Designing a Minibinder for a MoaD/ThiS Family Protein

A proline sits in a surface loop of our target, a MoaD/ThiS family protein, offering a rigid, nonpolar ring just after an aspartate, a glycine and a glutamate. Facing it is a helical minibinder of 93 residues. Every structure and every effect on binding here comes from computer prediction, and none has been measured.

The target sequence is: MDVEVKLTGTLAARTGTHSARVGVARDATVADVVDALADELGPQVRAGVLEGSRLRTDTVVVRDSADGEPLTAGSRLREGDTVRFTLAN

The starting binder is: SMRKKELLEKLKIATQKLEENPDPKNTELLDEMVKVLDEVKEEAKGDSLIQRIVKYGKKAIKKYQKDPDELQVLIGYFQTAINQLTKIIKAEN

Structure prediction before any mutation:
């Protein structure tokens, strides 16, 4: 399945990328999307958003929808989801 | 600020208790977790991220009660609440 990823703030600056589309397995988690991004953009993506199996304390991830559902590293995604990664200072 | 620090400690204790002894039938602990989230919601009214974390955290508690595989998502919401409340407390100093 395909997931669209939006990168904002210093994460976009560090990677040179504001959006990407990644292919992941069905029922993939946010952490799986991060791994797929790292495969495309380099390992600095994973280091920038995860600490072990959890989001770094300065990272906010939301499902990009009207409600802006906050997500965790273990949150599952669906086909056609857009996920926004933001580094808070 | 003192109230926020008390709530931060309650979040940490509840999260630790659940991590050490995960049980979706521990209604006493899960009810306490709902209560703490409601208190955080009231204490941090001006923070829109906290309001959403509380909303979805309460949904995650209910989902965990029906599906033990949702444990890590629930823990993740409590950790996110801890992180955001810590940030708010630091900003008040």
């Amino acid at each position: 399945m395909d997931v669209e990823v939006k990168l904002t703030g210093t994460l976009a600056a560090r990677t040179g990328t504001h959006s990407a589309r990644v292919g992941v397995a069905r029922d993939a988690t946010v952490a799986d999307v991060v791994d797929a991004l790292a495969d495309e953009l380099g390992p600095q993506v994973r280091a920038g958003v995860l600490e072990g199996s959890r989001l770094r304390t300065d990272t906010v991830v939301v499902r990009d929808s009207a409600d802006g559902e906050p997500l965790t590293a273990g949150s599952r995604l669906r086909e056609g989801d857009t996920v926004r990664f933001t580094l808070a200072n | 600020s003192m109230r926020k620090k008390e709530l931060l400690e309650k979040l940490k204790i509840a999260t630790q208790k659940l991590e050490e002894n995960p049980d979706p039938k521990n209604t006493e602990l899960l009810d306490e977790m709902v209560k703490v989230l409601d208190e955080v919601k009231e204490e941090a009214k001006g923070d829109s991220l906290i309001q959403r974390i509380v909303k979805y955290g309460k949904k995650a508690i209910k989902k965990y009660q029906k599906d033990p595989d949702e444990l890590q998502v629930l823990i993740g919401y409590f950790q996110t609440a801890i992180n955001q409340l810590t940030k708010i407390i630091k900003a008040e100093n």

Binder helix 3 runs along this loop, with Arg52, Lys55 and Tyr56 meeting the target from Asp67 to Pro70, and Leu49 resting on target Val60 in a strand. Helix 4 sets Val73, Tyr77 and Asn83 against target Gly74, Pro70 and Thr57, respectively, while Glu19 of helix 1 pairs with target Arg54. Each mutant is compared with the parent sequence, meaning the best design so far.

What does Q84L, in helix 4, do? Predicted binding is about the same, and the parent sequence stays. Neither glutamine nor leucine keeps a lasting contact with the target. Binder Ile53 newly meets target Pro70, without evident benefit.

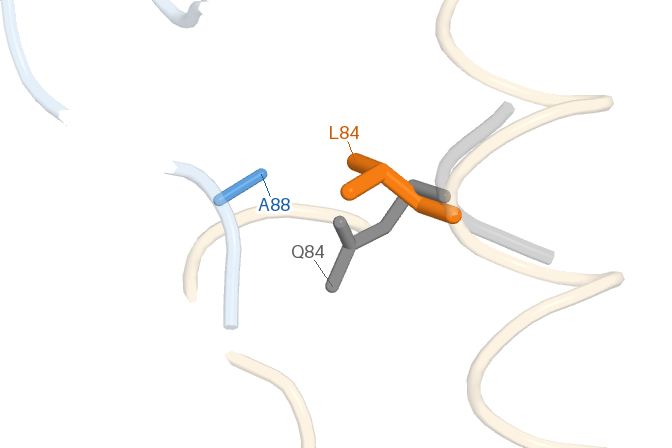
Q84L is shown with target Ala88, with the old side chain gray, the new one orange and target residues blue, as in all close-ups. Only one of the repeated predictions is pictured each time, with dashes for its possible hydrogen bonds; a bond that most other predictions lack is treated as absent in the text.

What if we combine Y56K in helix 3 with G76Q in helix 4? This mutant is predicted to bind more weakly. Binder Tyr56 hydrogen-bonds to target Asp67 and lies against Asp67, Glu69 and Pro70, while binder Gly76 grazes target Thr72. The mutant cannot be placed reliably on the target. Lysine may be a poor substitute for the broad ring, or glutamine may crowd the interface.

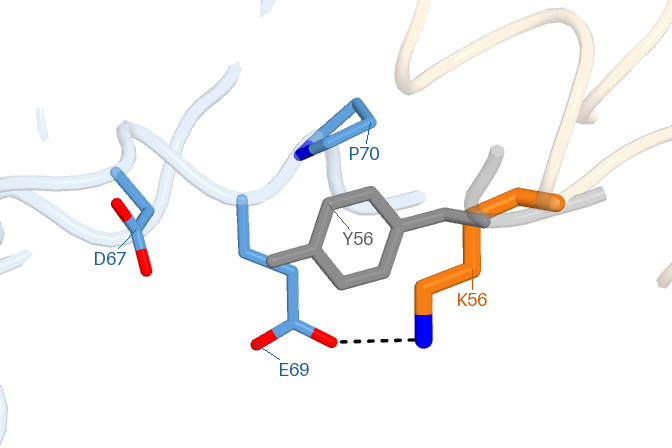
Y56K is shown with target Asp67, Glu69 and Pro70.

How about L49V in helix 3 with Y77R in helix 4? The pair scores far below the parent sequence. Binder Leu49 covers target Val60, and binder Tyr77 hydrogen-bonds to the backbone of target Pro70 while leaning on Pro70 and Thr72. With both replaced, the binding mode is uncertain. The shorter valine, the missing ring or both could be responsible.

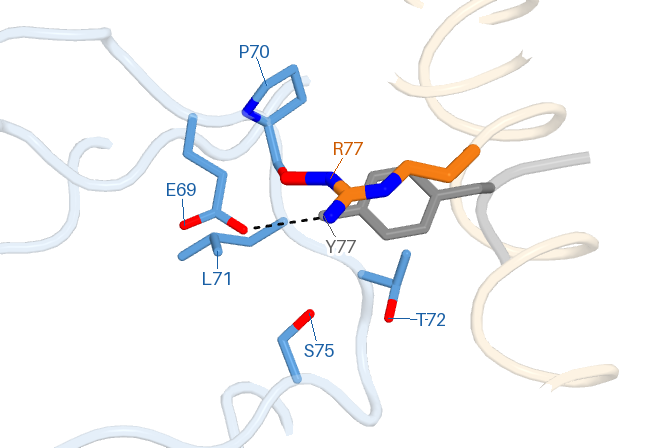
Y77R appears beside target Glu69, Pro70, Leu71, Thr72 and Ser75.

What would you expect of A60E, in helix 3? It is computed to be strongly unfavorable. Binder Ala60 has no consistent target partner and the mutant has no dependable placement, so contacts do not explain this. Perhaps a larger, charged side chain disturbs the binder's own helix packing.

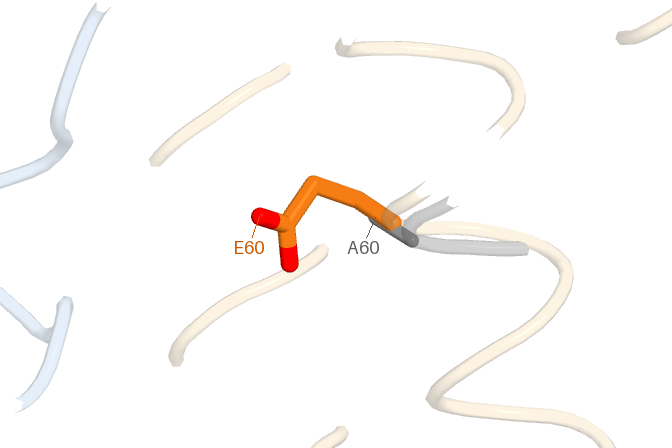
A60E is laid onto the pose of the parent sequence, with no target residue close enough to draw.

How does N83H fare in helix 4? This mutant is expected to be a weaker binder. Binder Asn83 rests against target Thr57, and with histidine the docking becomes unclear. The ring may fit poorly where a compact amide sits.

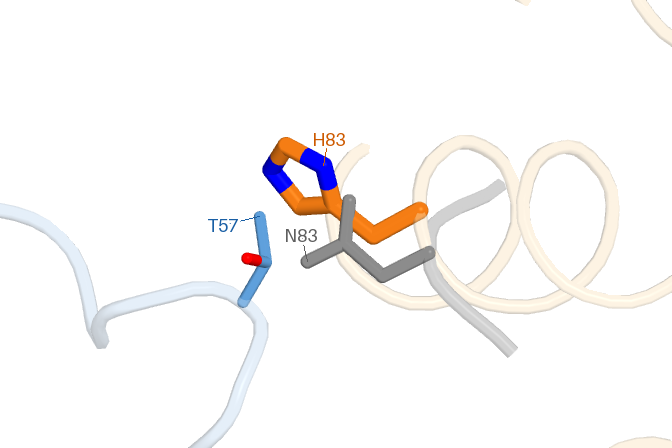
N83H is drawn with target Thr57.

What follows from Y56D together with I75L in helix 4? The mutant scores below the parent sequence. Its position on the target is unresolved, but aspartate removes the Tyr56 ring and could repel target Asp67 and Glu69. Binder Ile75 only brushes target Arg54, though its share in the outcome cannot be separated.

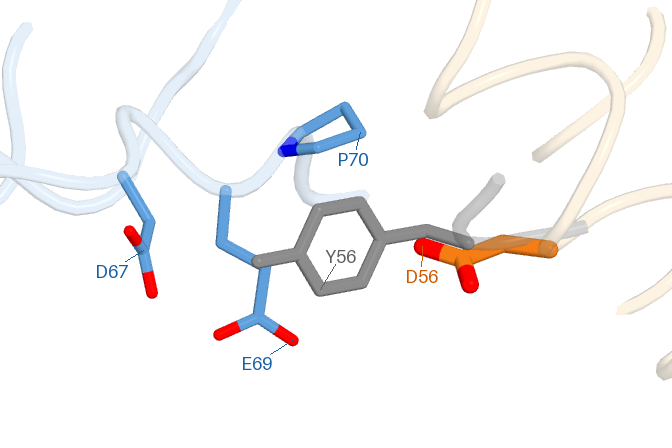
Y56D is seen with target Asp67, Glu69 and Pro70.

And Q72Y, in helix 4? It is predicted to bind more weakly. Binder Gln72 makes glancing contact with target Arg54, and the tyrosine mutant yields no trustworthy complex. Aromatic rings can stack with arginine, but this one may be too bulky or badly angled.

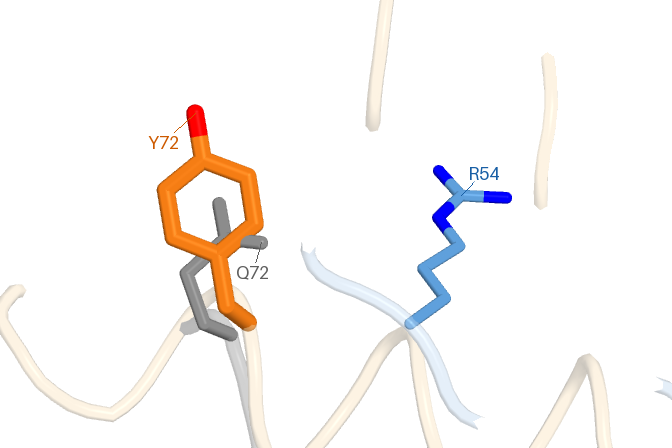
Q72Y is shown near target Arg54.

What does Y77S do on its own? It is expected to give a much weaker binder. No clear binding mode emerges, and serine, although it keeps a hydroxyl, is probably too short to reach the backbone of target Pro70 or to cover Pro70 and Thr72. Changing Tyr77 alone is therefore enough for a large predicted loss.

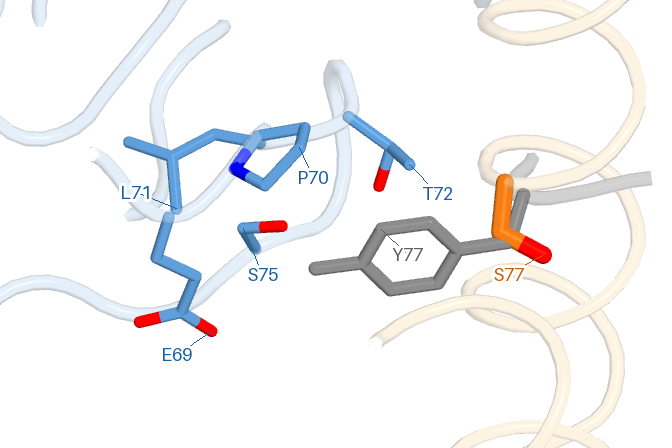
Y77S is drawn with target Glu69, Pro70, Leu71, Thr72 and Ser75.

Where does R52I, in helix 3, land? It scores below the parent sequence. Binder Arg52 hydrogen-bonds to the backbone of target Gly68 and lies along Pro70, whereas isoleucine's contacts cannot be assigned with confidence. Isoleucine branches right beside the backbone, a shape that may suit this helical site poorly.

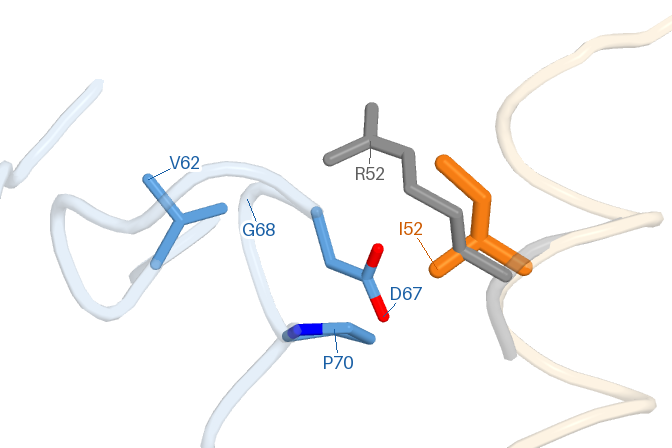
R52I appears with target Val62, Asp67, Gly68 and Pro70.

What about K55M, one turn along the same helix? The mutation is computed to be unfavorable. Binder Lys55 forms a salt bridge with target Asp67, and the mutant's placement is doubtful. Methionine has similar length but no charge, which suggests that the charge pair matters.

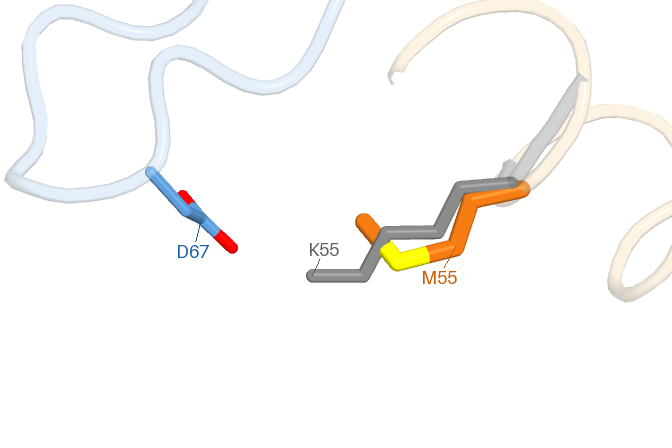
K55M is shown with target Asp67.

How does N83T compare? This mutant is predicted to bind more weakly. The parent's contact with target Thr57 gives way to an ill-defined complex. Threonine is small and histidine larger, yet both lose, so the shape of asparagine may count for more than size alone.

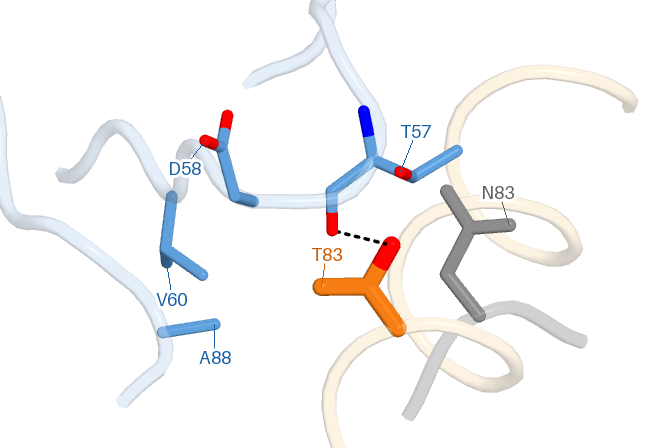
N83T is seen among target Thr57, Asp58, Val60 and Ala88.

What happens with E19F in helix 1 plus I75T in helix 4? The mutant scores about level with the parent sequence, which is retained. Binder Glu19 loses its salt bridge to target Arg54, position 75 loses its faint touch there, and neither new side chain holds a target contact. Meanwhile binder Gln72 gains a hydrogen bond to the backbone of target Ser53. Either the bridge contributes little or its loss is offset.

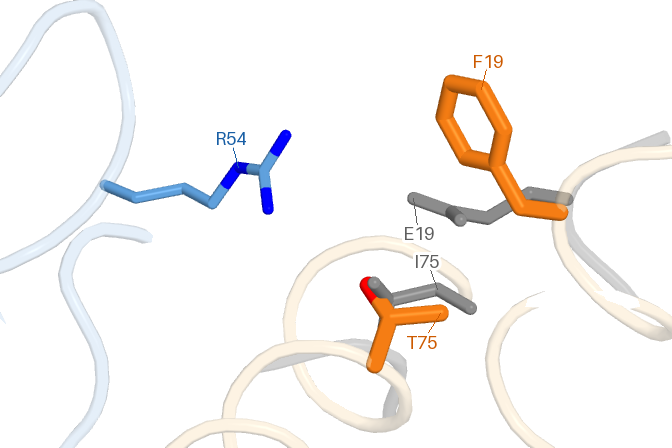
E19F and I75T are drawn with target Arg54.

And what of N83D? Predicted binding is essentially unchanged, so asparagine stays. Aspartate sits against target Thr57 as asparagine does, and binder Arg52 adds contact with target Gly68. Aspartate and asparagine have nearly the same outline, which supports the idea that this position selects for shape.

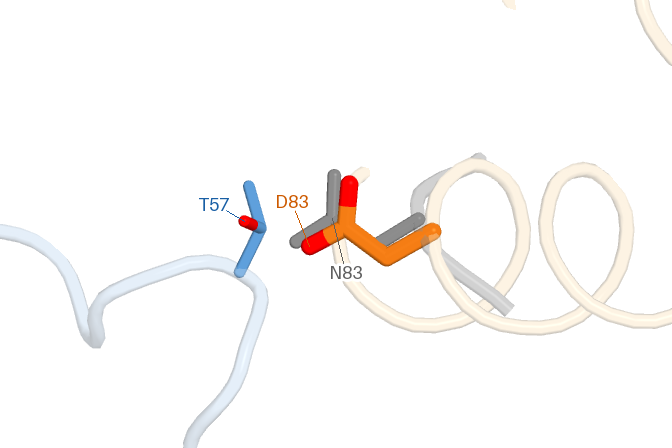
N83D appears beside target Thr57.

What do V34E in helix 2 and Q72E in helix 4 do together? The mutant is predicted to bind more tightly and becomes the parent sequence. Where binder Gln72 only skims target Arg54, Glu72 forms a salt bridge, and binder Ile53 also settles against target Pro70. Position 34 has no regular target contact before or after. The new charge pair is a plausible explanation, but neither mutation is tested alone.

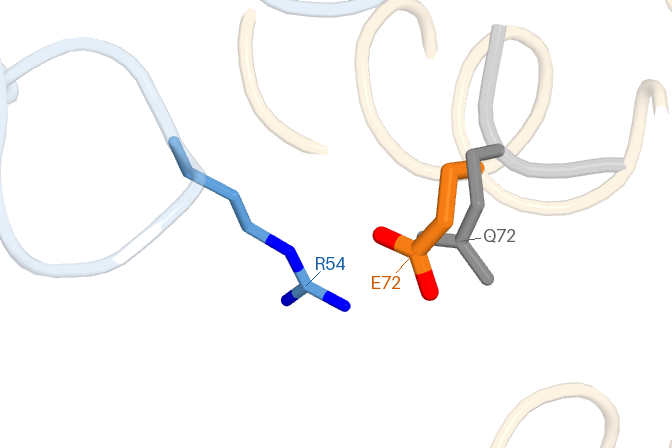
Q72E is shown with target Arg54.

What does R52L do in this background? It scores above the parent sequence and is carried forward. Arginine's hydrogen bond and contact with target Gly68 disappear, while leucine lies against target Asp67 and Pro70. That hydrogen bond is evidently dispensable. Leucine branches farther out than isoleucine and favors helices, which may explain their different outcomes, although they are tested in different parents.

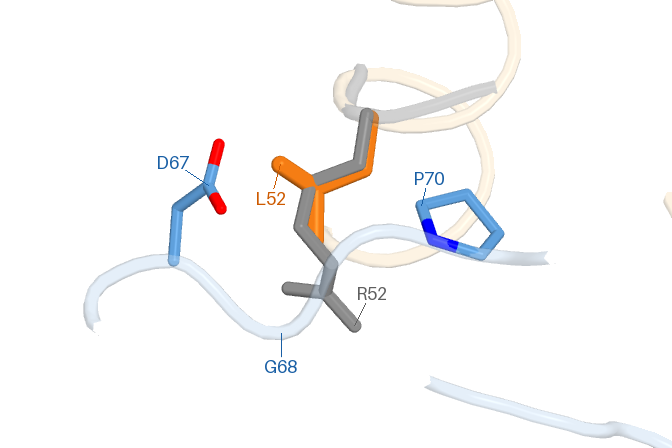
R52L is drawn with target Asp67, Gly68 and Pro70.

How do I75D and K87N, both in helix 4, fare? The pair is computed to be strongly unfavorable and is dropped. Binder Asp75 turns a slight touch on target Arg54 into a salt bridge, but the bridge from binder Glu72 is lost, as is the contact of binder Val73 with target Gly74. Position 87 shifts from grazing target Thr57 and Ala88 to grazing Ala88 and Asn89. The two acids may compete for one arginine, though losing the lysine could also matter.

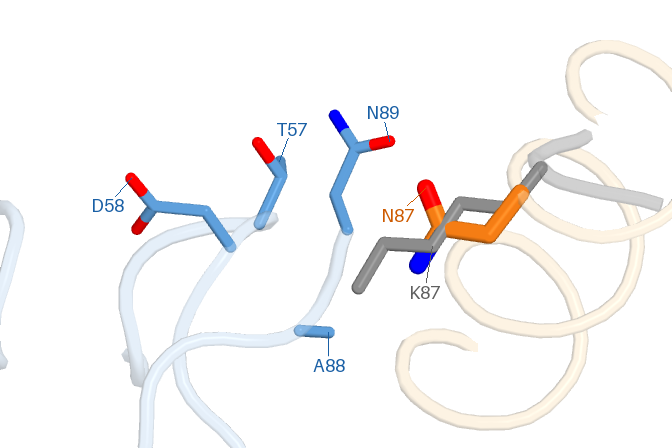
K87N is seen with target Thr57, Asp58, Ala88 and Asn89.

What comes of T80L, in helix 4? This mutant is expected to be a stronger binder, and we keep it. Binder Thr80 has no persistent target contact, whereas leucine lightly reaches target Leu55, Leu71 and Thr72. It may shelter a nonpolar patch or steady the helix, since such slight contacts explain the gain only partly.

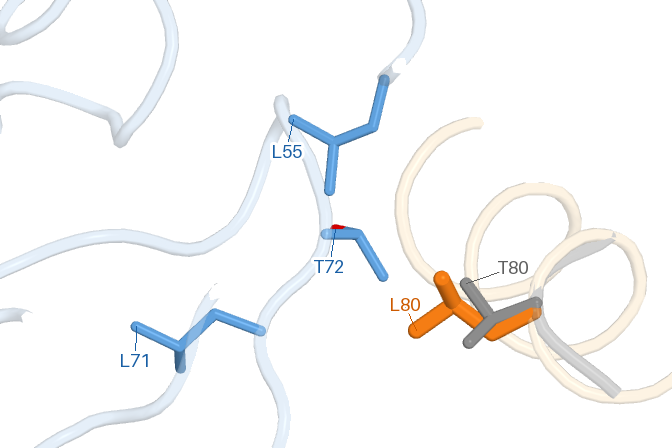
T80L appears with target Leu55, Leu71 and Thr72.

The best design carries V34E, Q72E, R52L and T80L. It is predicted to bind far more tightly than the start, and its interface is modelled with confidence.

Its sequence is: SMRKKELLEKLKIATQKLEENPDPKNTELLDEMEKVLDEVKEEAKGDSLIQLIVKYGKKAIKKYQKDPDELEVLIGYFQLAINQLTKIIKAEN

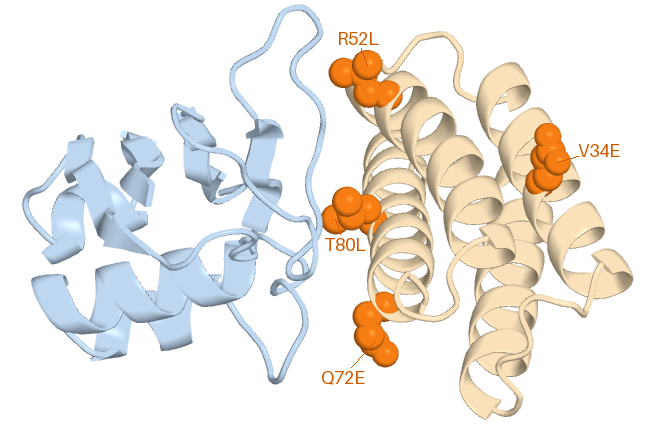
The whole final complex shows the target in pale blue, the binder in pale orange and the side chains that differ from the start as orange spheres.

So what does this target want? The predictions favor aromatic and nonpolar side chains around target Pro70: binder Tyr77 and probably Tyr56, each also making a hydrogen bond, with Leu52 and Ile53 alongside. They favor opposite charges on the flanks, with binder Lys55 facing target Asp67 and, apparently, binder Glu72 facing target Arg54. They also prefer leucine at binder position 80, and asparagine or aspartate at 83, against target Thr57.

On the binder, they disfavor the tested replacements of either tyrosine, isoleucine at 52, methionine at 55, glutamate at 60, tyrosine at 72, and histidine or threonine at 83. They also count against aspartate at 75 combined with asparagine at 87, where a new salt bridge comes at the cost of existing contacts.